Designing a minibinder against the pseudouridine synthase RluA

The binder covered a loop-rich surface of the bacterial dual-specificity RNA pseudouridine synthase RluA, where exposed hydrophobic side chains lay among charged ones. The starting design was a helical protein of 73 residues.

Target sequence: MSLQAYNTEHVPLEILYADQDIVIVNKPYGLLSVPGVDERLQDSVVTRVAKDYEFVEAVHRLDMATSGIIVLAVSKLADSELKKQFRERETSKAYYAIVRGIVERDHQFIEQPLGCDWPLRPRQRVDYSATGKYALTECTVLERNLDNNTTLVKLTPHTGRSHQLRVHMQSLGHAILGDKFYDVEFKANPYFRLCLHAGHLGFYHPRTKEYMEFSAEPNFTLDYQIPEFVENPEN

Starting binder sequence: DEIIKEFFKQLTEFLEKYGISEKIITIILYYVQEFFETMDEDDLEKYKNFTDDDFRDMMVNYFGIEIESEDDQ

Structure prediction before any mutation:
Amino acid sequence: MSLQAYNTEHVPLEILYADQDIVIVNKPYGLLSVPGVDERLQDSVVTRVAKDYEFVEAVHRLDMATSGIIVLAVSKLADSELKKQFRERETSKAYYAIVRGIVERDHQFIEQPLGCDWPLRPRQRVDYSATGKYALTECTVLERNLDNNTTLVKLTPHTGRSHQLRVHMQSLGHAILGDKFYDVEFKANPYFRLCLHAGHLGFYHPRTKEYMEFSAEPNFTLDYQIPEFVENPEN
Amino acid sequence: DEIIKEFFKQLTEFLEKYGISEKIITIILYYVQEFFETMDEDDLEKYKNFTDDDFRDMMVNYFGIEIESEDDQ
């Protein structure tokens, strides 16, 4: 069996910002965004933050295996307003990923519709049938590494389908490194984590209406330098 | 969500019945949770009445875990 447990119970939650309306978290990979149905699946970003707040709602989610920035509403005003912003695509998002192989095109859009991969698979697939849901991903190459045959990419989702970035990159032949579901090379050449990180989130504060931006650097343990996180070049 | 709660209960009981460790059960439940998060509400009825054979097929197909039936041919 190739299943691996994430051991997140000892990983502390990094709070990037908090006020009366919102909490911004840098979610570790392997932690659920929201609690699951089963009693054993209660440890999540929401339940950890709920230790300090009487009201906590997720207004969006990251996949369990994905790390990065997630915003929680800690007031009813924030819950309603932020859900509207995510639903109406008023947020700014950027993901960073390391993918298998050398991506040839510097910039491209992936517009393949997605749907569940029946039966009972946690996987998604490209689905051109009537049940497929529209999906659009923008992919920009940041750096190609010929030595380890990987590419660092910036991914901008223009829709929010489940596993969208993971399926779209796999459909290009460039599965995200460490993806247990979509990386065909995983069994032969595993990696300890999914190399996908929600590194930037921008939105309007639900009460003050000021535009806010948050950034968090990924830790993929490969020697890539993401330009947005270089604060001390040469030193 | 009552369908999902009952499914998790039945899946857990099936896995315990066939001696799957609590650690492995918890891992399986994490993956099954992710599956239900991607599912359309219209499809939930399909999971209301899983049998042991349905669970056995799911374990082989999704997790590569073969659980022998006592009623083998």

At the start, the binder's first helix lay against target V37, R40 and L41. Its second helix ran across the middle of the site, reaching target L3, M64, R166 and F181, while the third and fourth met the target loop containing W118 and P122.

All structures and effects on binding were computed from predicted models of the complex, and none was measured. Each design was made from, and compared with, the baseline, meaning the best design up to that point. Replacements always refer to the binder.

Design 1. With Y47R and Y62F, the binder was predicted to bind more tightly. In helix 4, Y62 had packed on target L120, R121 and P122 and hydrogen bonded to the backbone there. Phenylalanine, lacking the hydroxyl, kept only the P122 contact. Position 47, in helix 3, stayed at the margin. Binder F7, F35 and F36 came to pack on target W118 as binder K46 left it, so better aromatic packing may have outweighed the lost hydrogen bonding. Both replacements were carried forward.

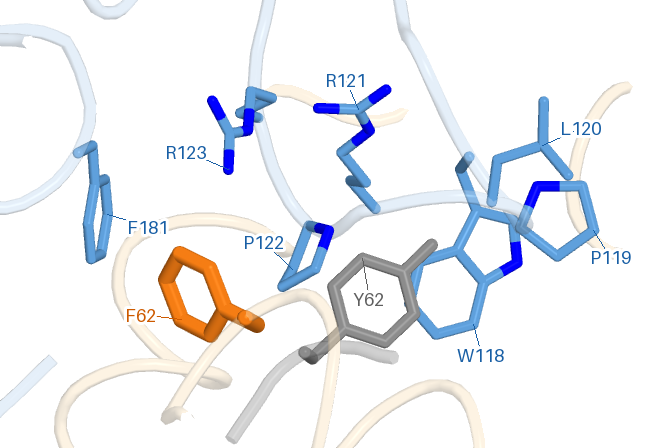
Y62F beside target W118, L120, R121 and P122, with the old side chain in gray, the new one in orange and target residues in blue. The close-ups each come from a single predicted structure, whose polar contacts are dashed; the text counts only contacts that most of the models share.

Design 2. Predicted affinity fell with I27Q, F35H and F62I, and the binder could not be placed reliably. In helix 2, I27 had rested on target L3 and A5, and F35 on target W118, P122 and R123. Binder F62 had also covered that proline. More polar side chains at 27 and 35, and the loss of a flat ring at 62, could each have weakened this largely hydrophobic packing.

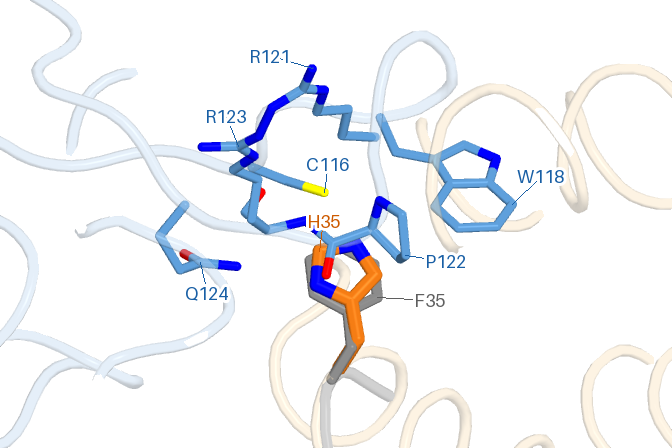
F35H near target W118, P122 and R123.

Design 3. Y30Q and E34M, both in helix 2, brought a large fall in predicted affinity and left the binding mode uncertain. The Y30 ring had lain against target L32, L41 and M64, while E34 had packed on target M64 and formed a salt bridge with R166. Glutamine offers much less hydrophobic surface than tyrosine, and methionine cannot pair with arginine, so either loss could have mattered.

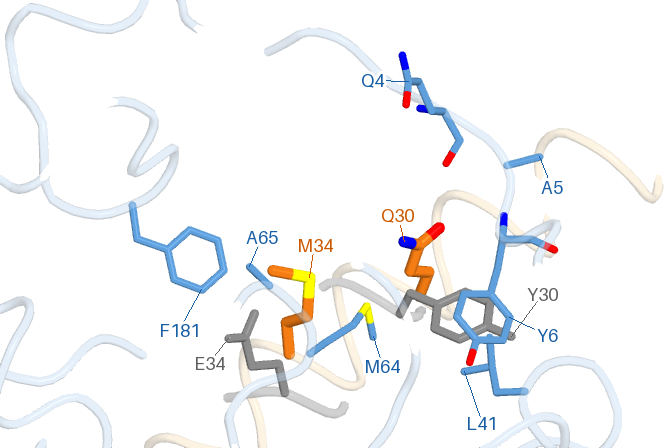
Y30Q and E34M near target L41, M64 and F181.

Design 4. The variant carrying T26S and I27M in helix 2 was predicted to bind more weakly. Position 26 only grazed the target with either side chain. M27 retained the isoleucine's contacts with target L3 and A5 and also reached Q4. Elsewhere, binder T12 lost its hydrogen bond to target R40, binder Y30 left target L32, and binder E37 approached the similarly charged target D63. These shifts may have cost more than the added packing supplied.

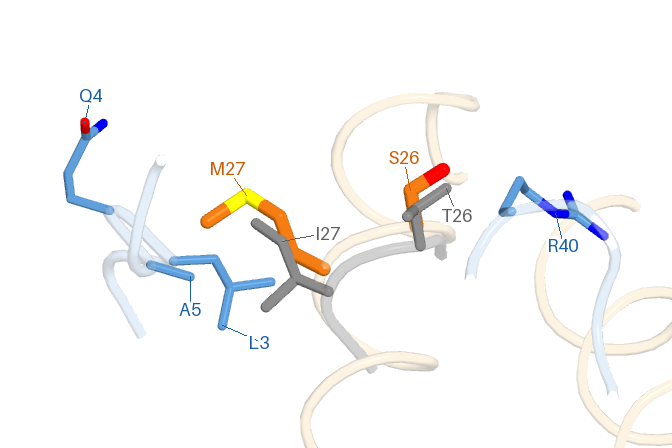
I27M and T26S with target L3, Q4, A5 and R40.

Design 5. L29I together with F50Y lowered predicted affinity, and no dependable model of the complex emerged. L29, in helix 2, had packed on target D38, R40 and L41, and the loop residue F50 on target W118. Although both replacements were conservative, isoleucine branches closer to the backbone and tyrosine adds a polar hydroxyl, either of which might have disturbed a close fit.

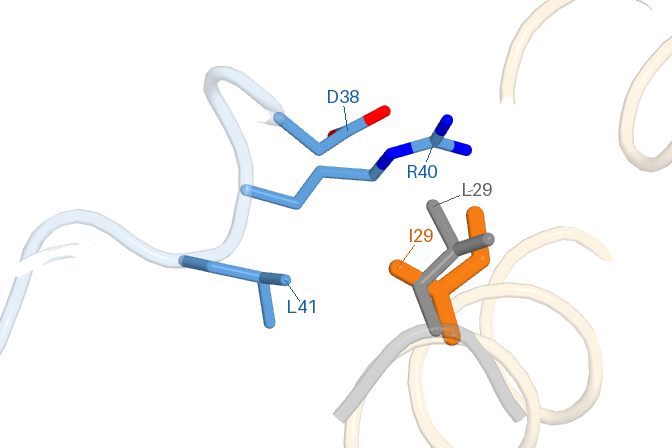
L29I beside target D38, R40 and L41.

Design 6. After E34A and M58Q, the binder was predicted to bind far more weakly, and its position became unclear. Alanine removed the acid near target D63, but also the means to pair with target R166. In helix 4, a polar amide replaced the methionine that had lain on target W118. As in design 3, a steep fall accompanied the loss of E34, which suggested that its salt bridge mattered, though neither design isolated it.

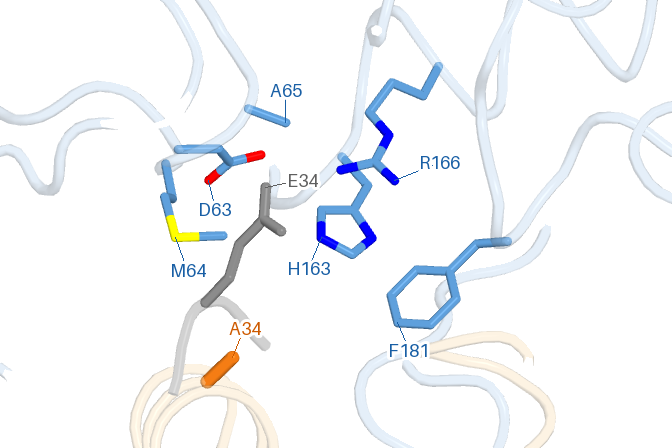
E34A among target D63, M64, H163 and R166.

Design 7. Q33T and E37I sent predicted affinity sharply down, with no trustworthy placement on the target. Q33, in helix 2, had packed on target L32, G36 and L41 and hydrogen bonded to the backbone of V37. The loop residue E37 had only brushed target L32, V34 and R61. Threonine's branching may have suited the helix poorly, and isoleucine put a hydrophobic group where a charge had been.

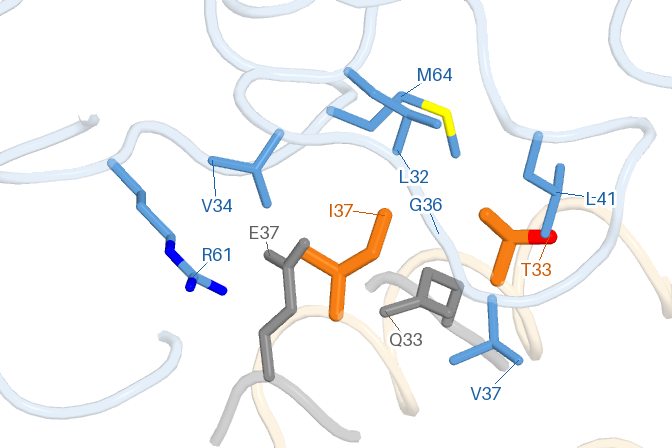
Q33T and E37I near target L32, G36, V37, L41 and R61.

Design 8. The pair K5Y and D40F was predicted to bind much more weakly, and the modelled complex was unreliable. K5, in helix 1, had packed on target V37, and binder D40, in a loop, had formed a salt bridge with target K133. Both charges gave way to bulky rings. Losing the ion pair was one plausible cause, although the tyrosine could also have contributed.

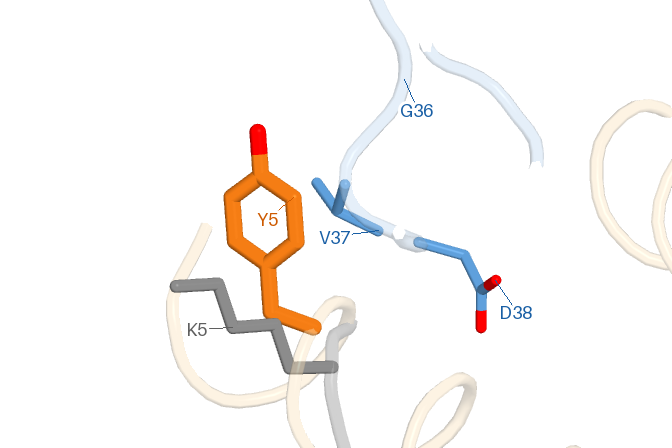
K5Y beside target G36, V37 and D38, with the variant laid onto the earlier design's pose.

Design 9. Predicted affinity dropped with Q33F and E37Q, and the binder's location was again in doubt. Phenylalanine could not reproduce the hydrogen bond from Q33 to the backbone of target V37, and it may have been too bulky beside target G36 and L41. Glutamine kept the shape of E37 but removed its charge near target R61.

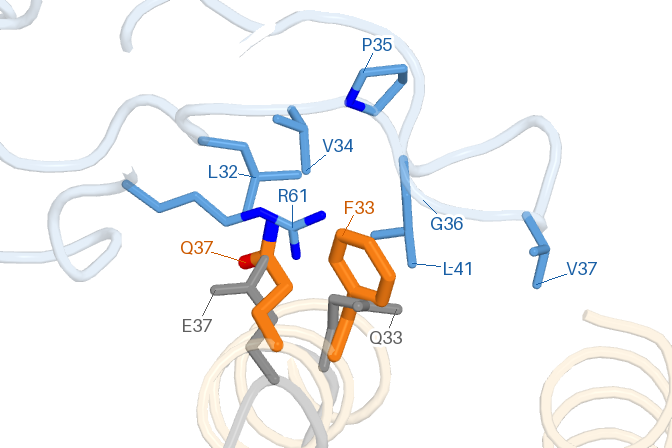
Q33F and E37Q near target L32, G36, V37, L41 and R61.

Design 10. Combining D1Y, Y30D and G64K caused a large loss of predicted affinity and gave no convincing pose. Binder D1 had made only glancing contact with target V37, and binder G64 had no consistent partner. The likeliest cause was therefore Y30D, which offered a short, charged side chain to the hydrophobic patch of target L32, L41 and M64, although the other replacements could not be ruled out.

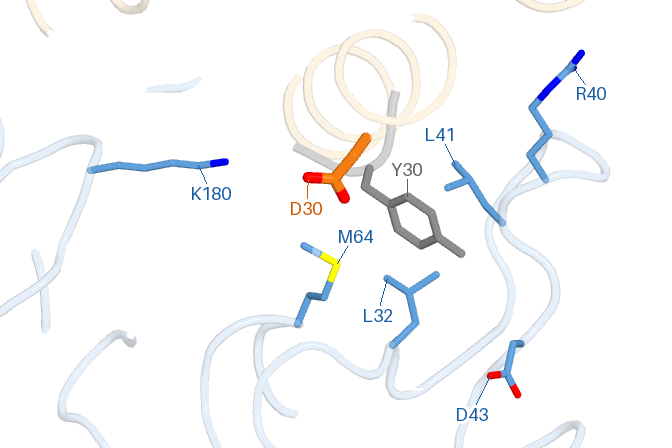
Y30D beside target L32, L41 and M64.

Design 11. Q33N, T38G and R47F raised predicted affinity. The shorter N33 kept only the packing on target L41, so the hydrogen bond to target V37 was evidently dispensable here. In the loop, G38 gave up the threonine's hydrogen bond to target Q124. F47, however, packed on target C116 and R121, where arginine had scarcely reached the surface, and binder Y30 gained a hydrogen bond to the backbone of target R40. These gains may have outweighed the losses. All three replacements entered the baseline.

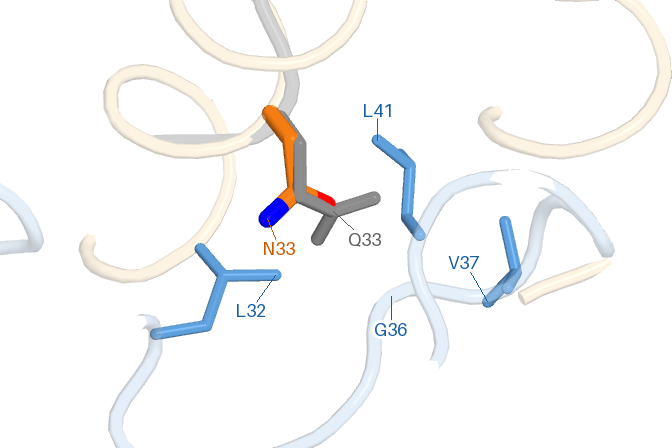
Q33N with target L32, G36, V37 and L41.

Design 12. With Y30F and F35Y, the binder was predicted to bind more weakly. F30 still packed on target L32, L41 and M64 but, without the hydroxyl, lost the hydrogen bond to the backbone of R40. Y35 stayed on target P122 and R123 and exchanged H163 for C116. One useful hydroxyl had apparently been removed, while the added one found no hydrogen bond partner on the target.

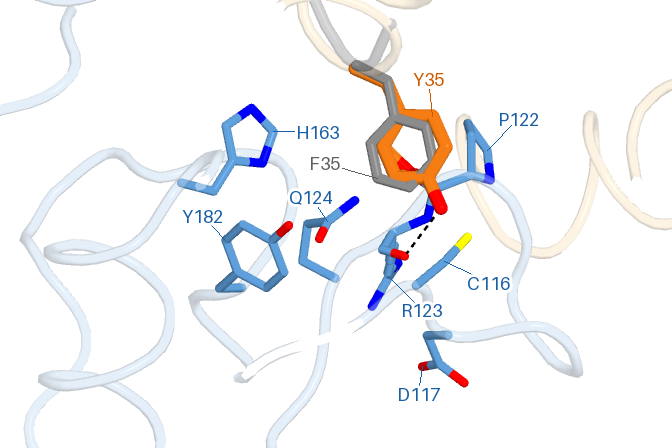
F35Y among target C116, P122, R123 and H163.

Design 13. F35V and D54E left predicted affinity about the same, and neither was kept. Valine held on to target P122, exchanged R123 and H163 for F181, and allowed a backbone hydrogen bond to target S162. In helix 4, E54 preserved the aspartate's salt bridge with target R121. Position 35 thus seemed able to manage with a smaller hydrophobic side chain.

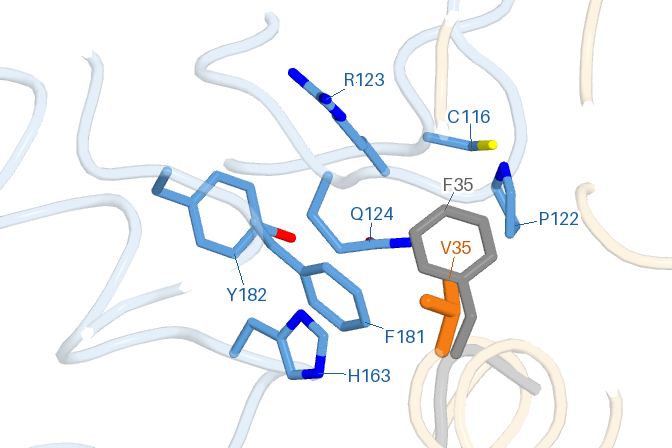
F35V near target P122, R123, H163 and F181.

Design 14. Predicted affinity declined with E37S and D43S. Binder E37 had lightly touched target V34, R61 and L62, and serine instead made a backbone hydrogen bond to target S162. Binder position 43, in helix 3, remained at the edge of target C116. The contacts did not explain the decline, though removing two acids may have reduced attraction to basic target residues.

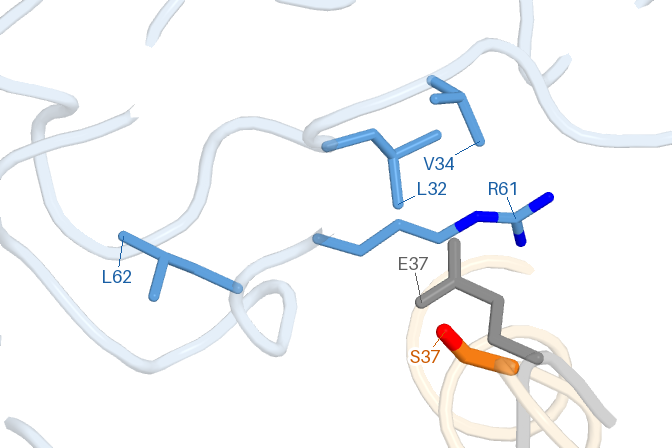
E37S near target L32, V34, R61 and L62.

Design 15. The binder with Y30I and K46I was predicted to bind more weakly. I30 still met target L41 and M64 but lost both the L32 contact and the hydrogen bond to the R40 backbone. In helix 3, I46 added target C116 to the lysine's packing on W118, and binder D43 paired with target K133. Those gains apparently did not make up for losing the tyrosine.

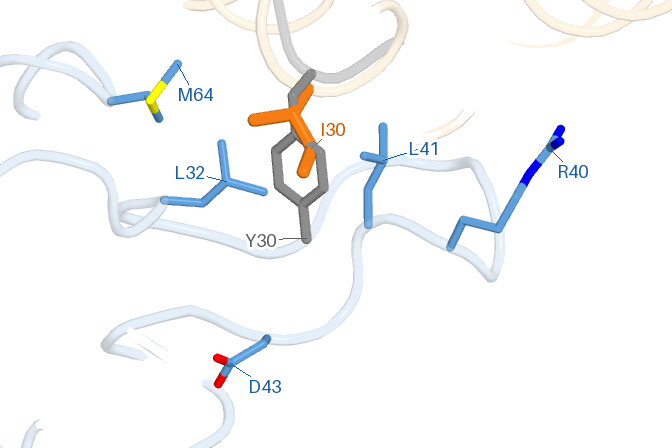
Y30I with target L32, R40, L41 and M64.

Design 16. Predicted affinity rose with T12V and Y18H, both in helix 1. Valine lost the threonine's hydrogen bond to target R40, and position 18 had no lasting target contact before or after. Target R40 instead formed salt bridges with binder E16 and E22. Removing the hydroxyl may have freed the arginine for these charged partners, although an indirect effect of H18 was also possible. Both replacements joined the baseline.

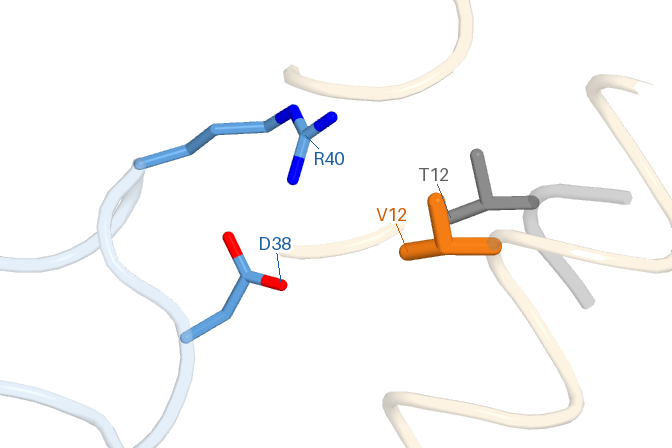
T12V beside target D38 and R40.

Design 17. M58F and N61A, in helix 4, gave a binder predicted to bind more tightly. M58 had by then been packing only on target P122, whereas F58 spanned both W118 and P122, rings well suited to an aromatic partner. Position 61 stayed peripheral. Binder E34 also gained a backbone hydrogen bond to target H163 and no longer sat close to target D63, which may have helped. Both replacements were retained.

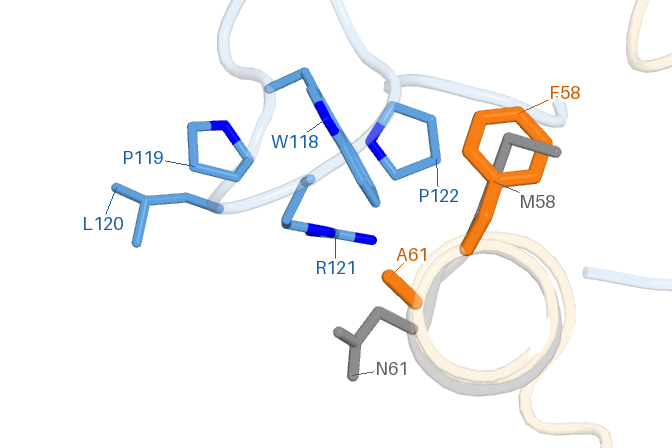
M58F and N61A against target W118, L120 and P122.

Design 18. D54L with D71E produced a steep fall in predicted affinity. Neither aspartate had a persistent target contact in this baseline, and afterwards L54 only skimmed target W118 while E71 stayed clear. Yet binder Y30 lost its hydrogen bond to the target R40 backbone, and binder E34 lost its contacts with target M64 and H163 and returned to the vicinity of D63. The effect seemed indirect, and the contacts did not show how it arose.

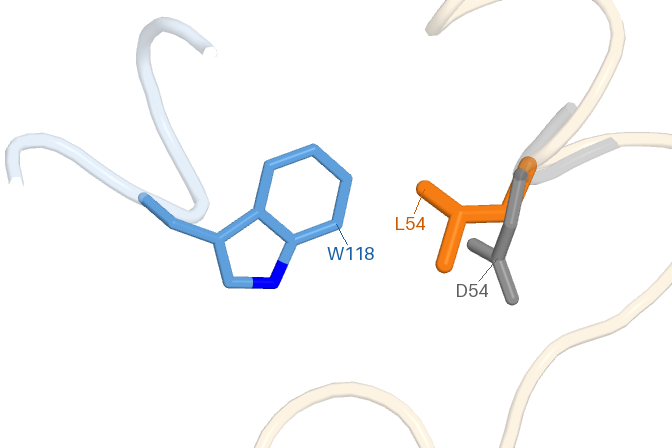
D54L beside target W118.

Design 17 was the best overall. It had a confidently modelled interface and was predicted to bind far more tightly than the starting design, from which it differed by T12V, Y18H, Q33N, T38G, Y47F, M58F, N61A and Y62F.

Final binder sequence: DEIIKEFFKQLVEFLEKHGISEKIITIILYYVNEFFEGMDEDDLEKFKNFTDDDFRDFMVAFFGIEIESEDDQ

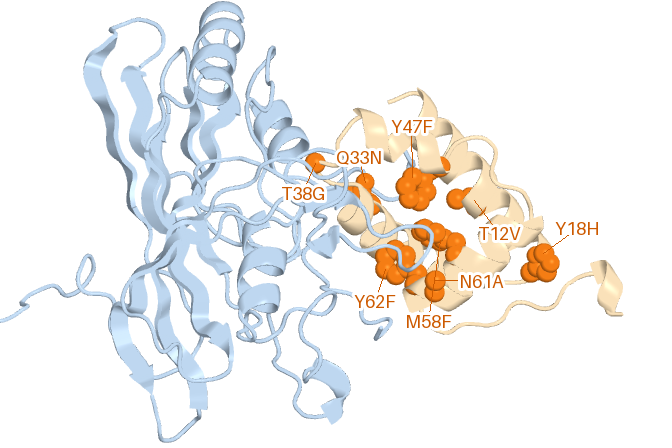
The whole final complex, with the target in pale blue, the binder in pale orange and side chains that differ from the start as orange spheres.

The predictions favored an interface centered on binder helix 2, with tyrosine at 30 covering target L32, L41 and M64 and bonding to the R40 backbone, and glutamate at 34 pairing with target R166. Binder I27 on target L3 and A5, and binder L29 and a compact N33 on target L41, completed that face. The target surface around C116, W118 and P122 suited hydrophobic partners, chiefly phenylalanines at binder 35, 47, 50, 58 and 62, with valine tolerated at 35. Acids at binder 16 and 22 engaged target R40, and those at binder 40 and 42 paired with target R161 and K133, respectively.

The predictions argued against replacing binder Y30, E34 or E37, against more polar residues at 35, against threonine or phenylalanine at 33, and against assuming that positions without target contacts can be changed freely. Because every design combined replacements, these preferences for single positions remained inferences.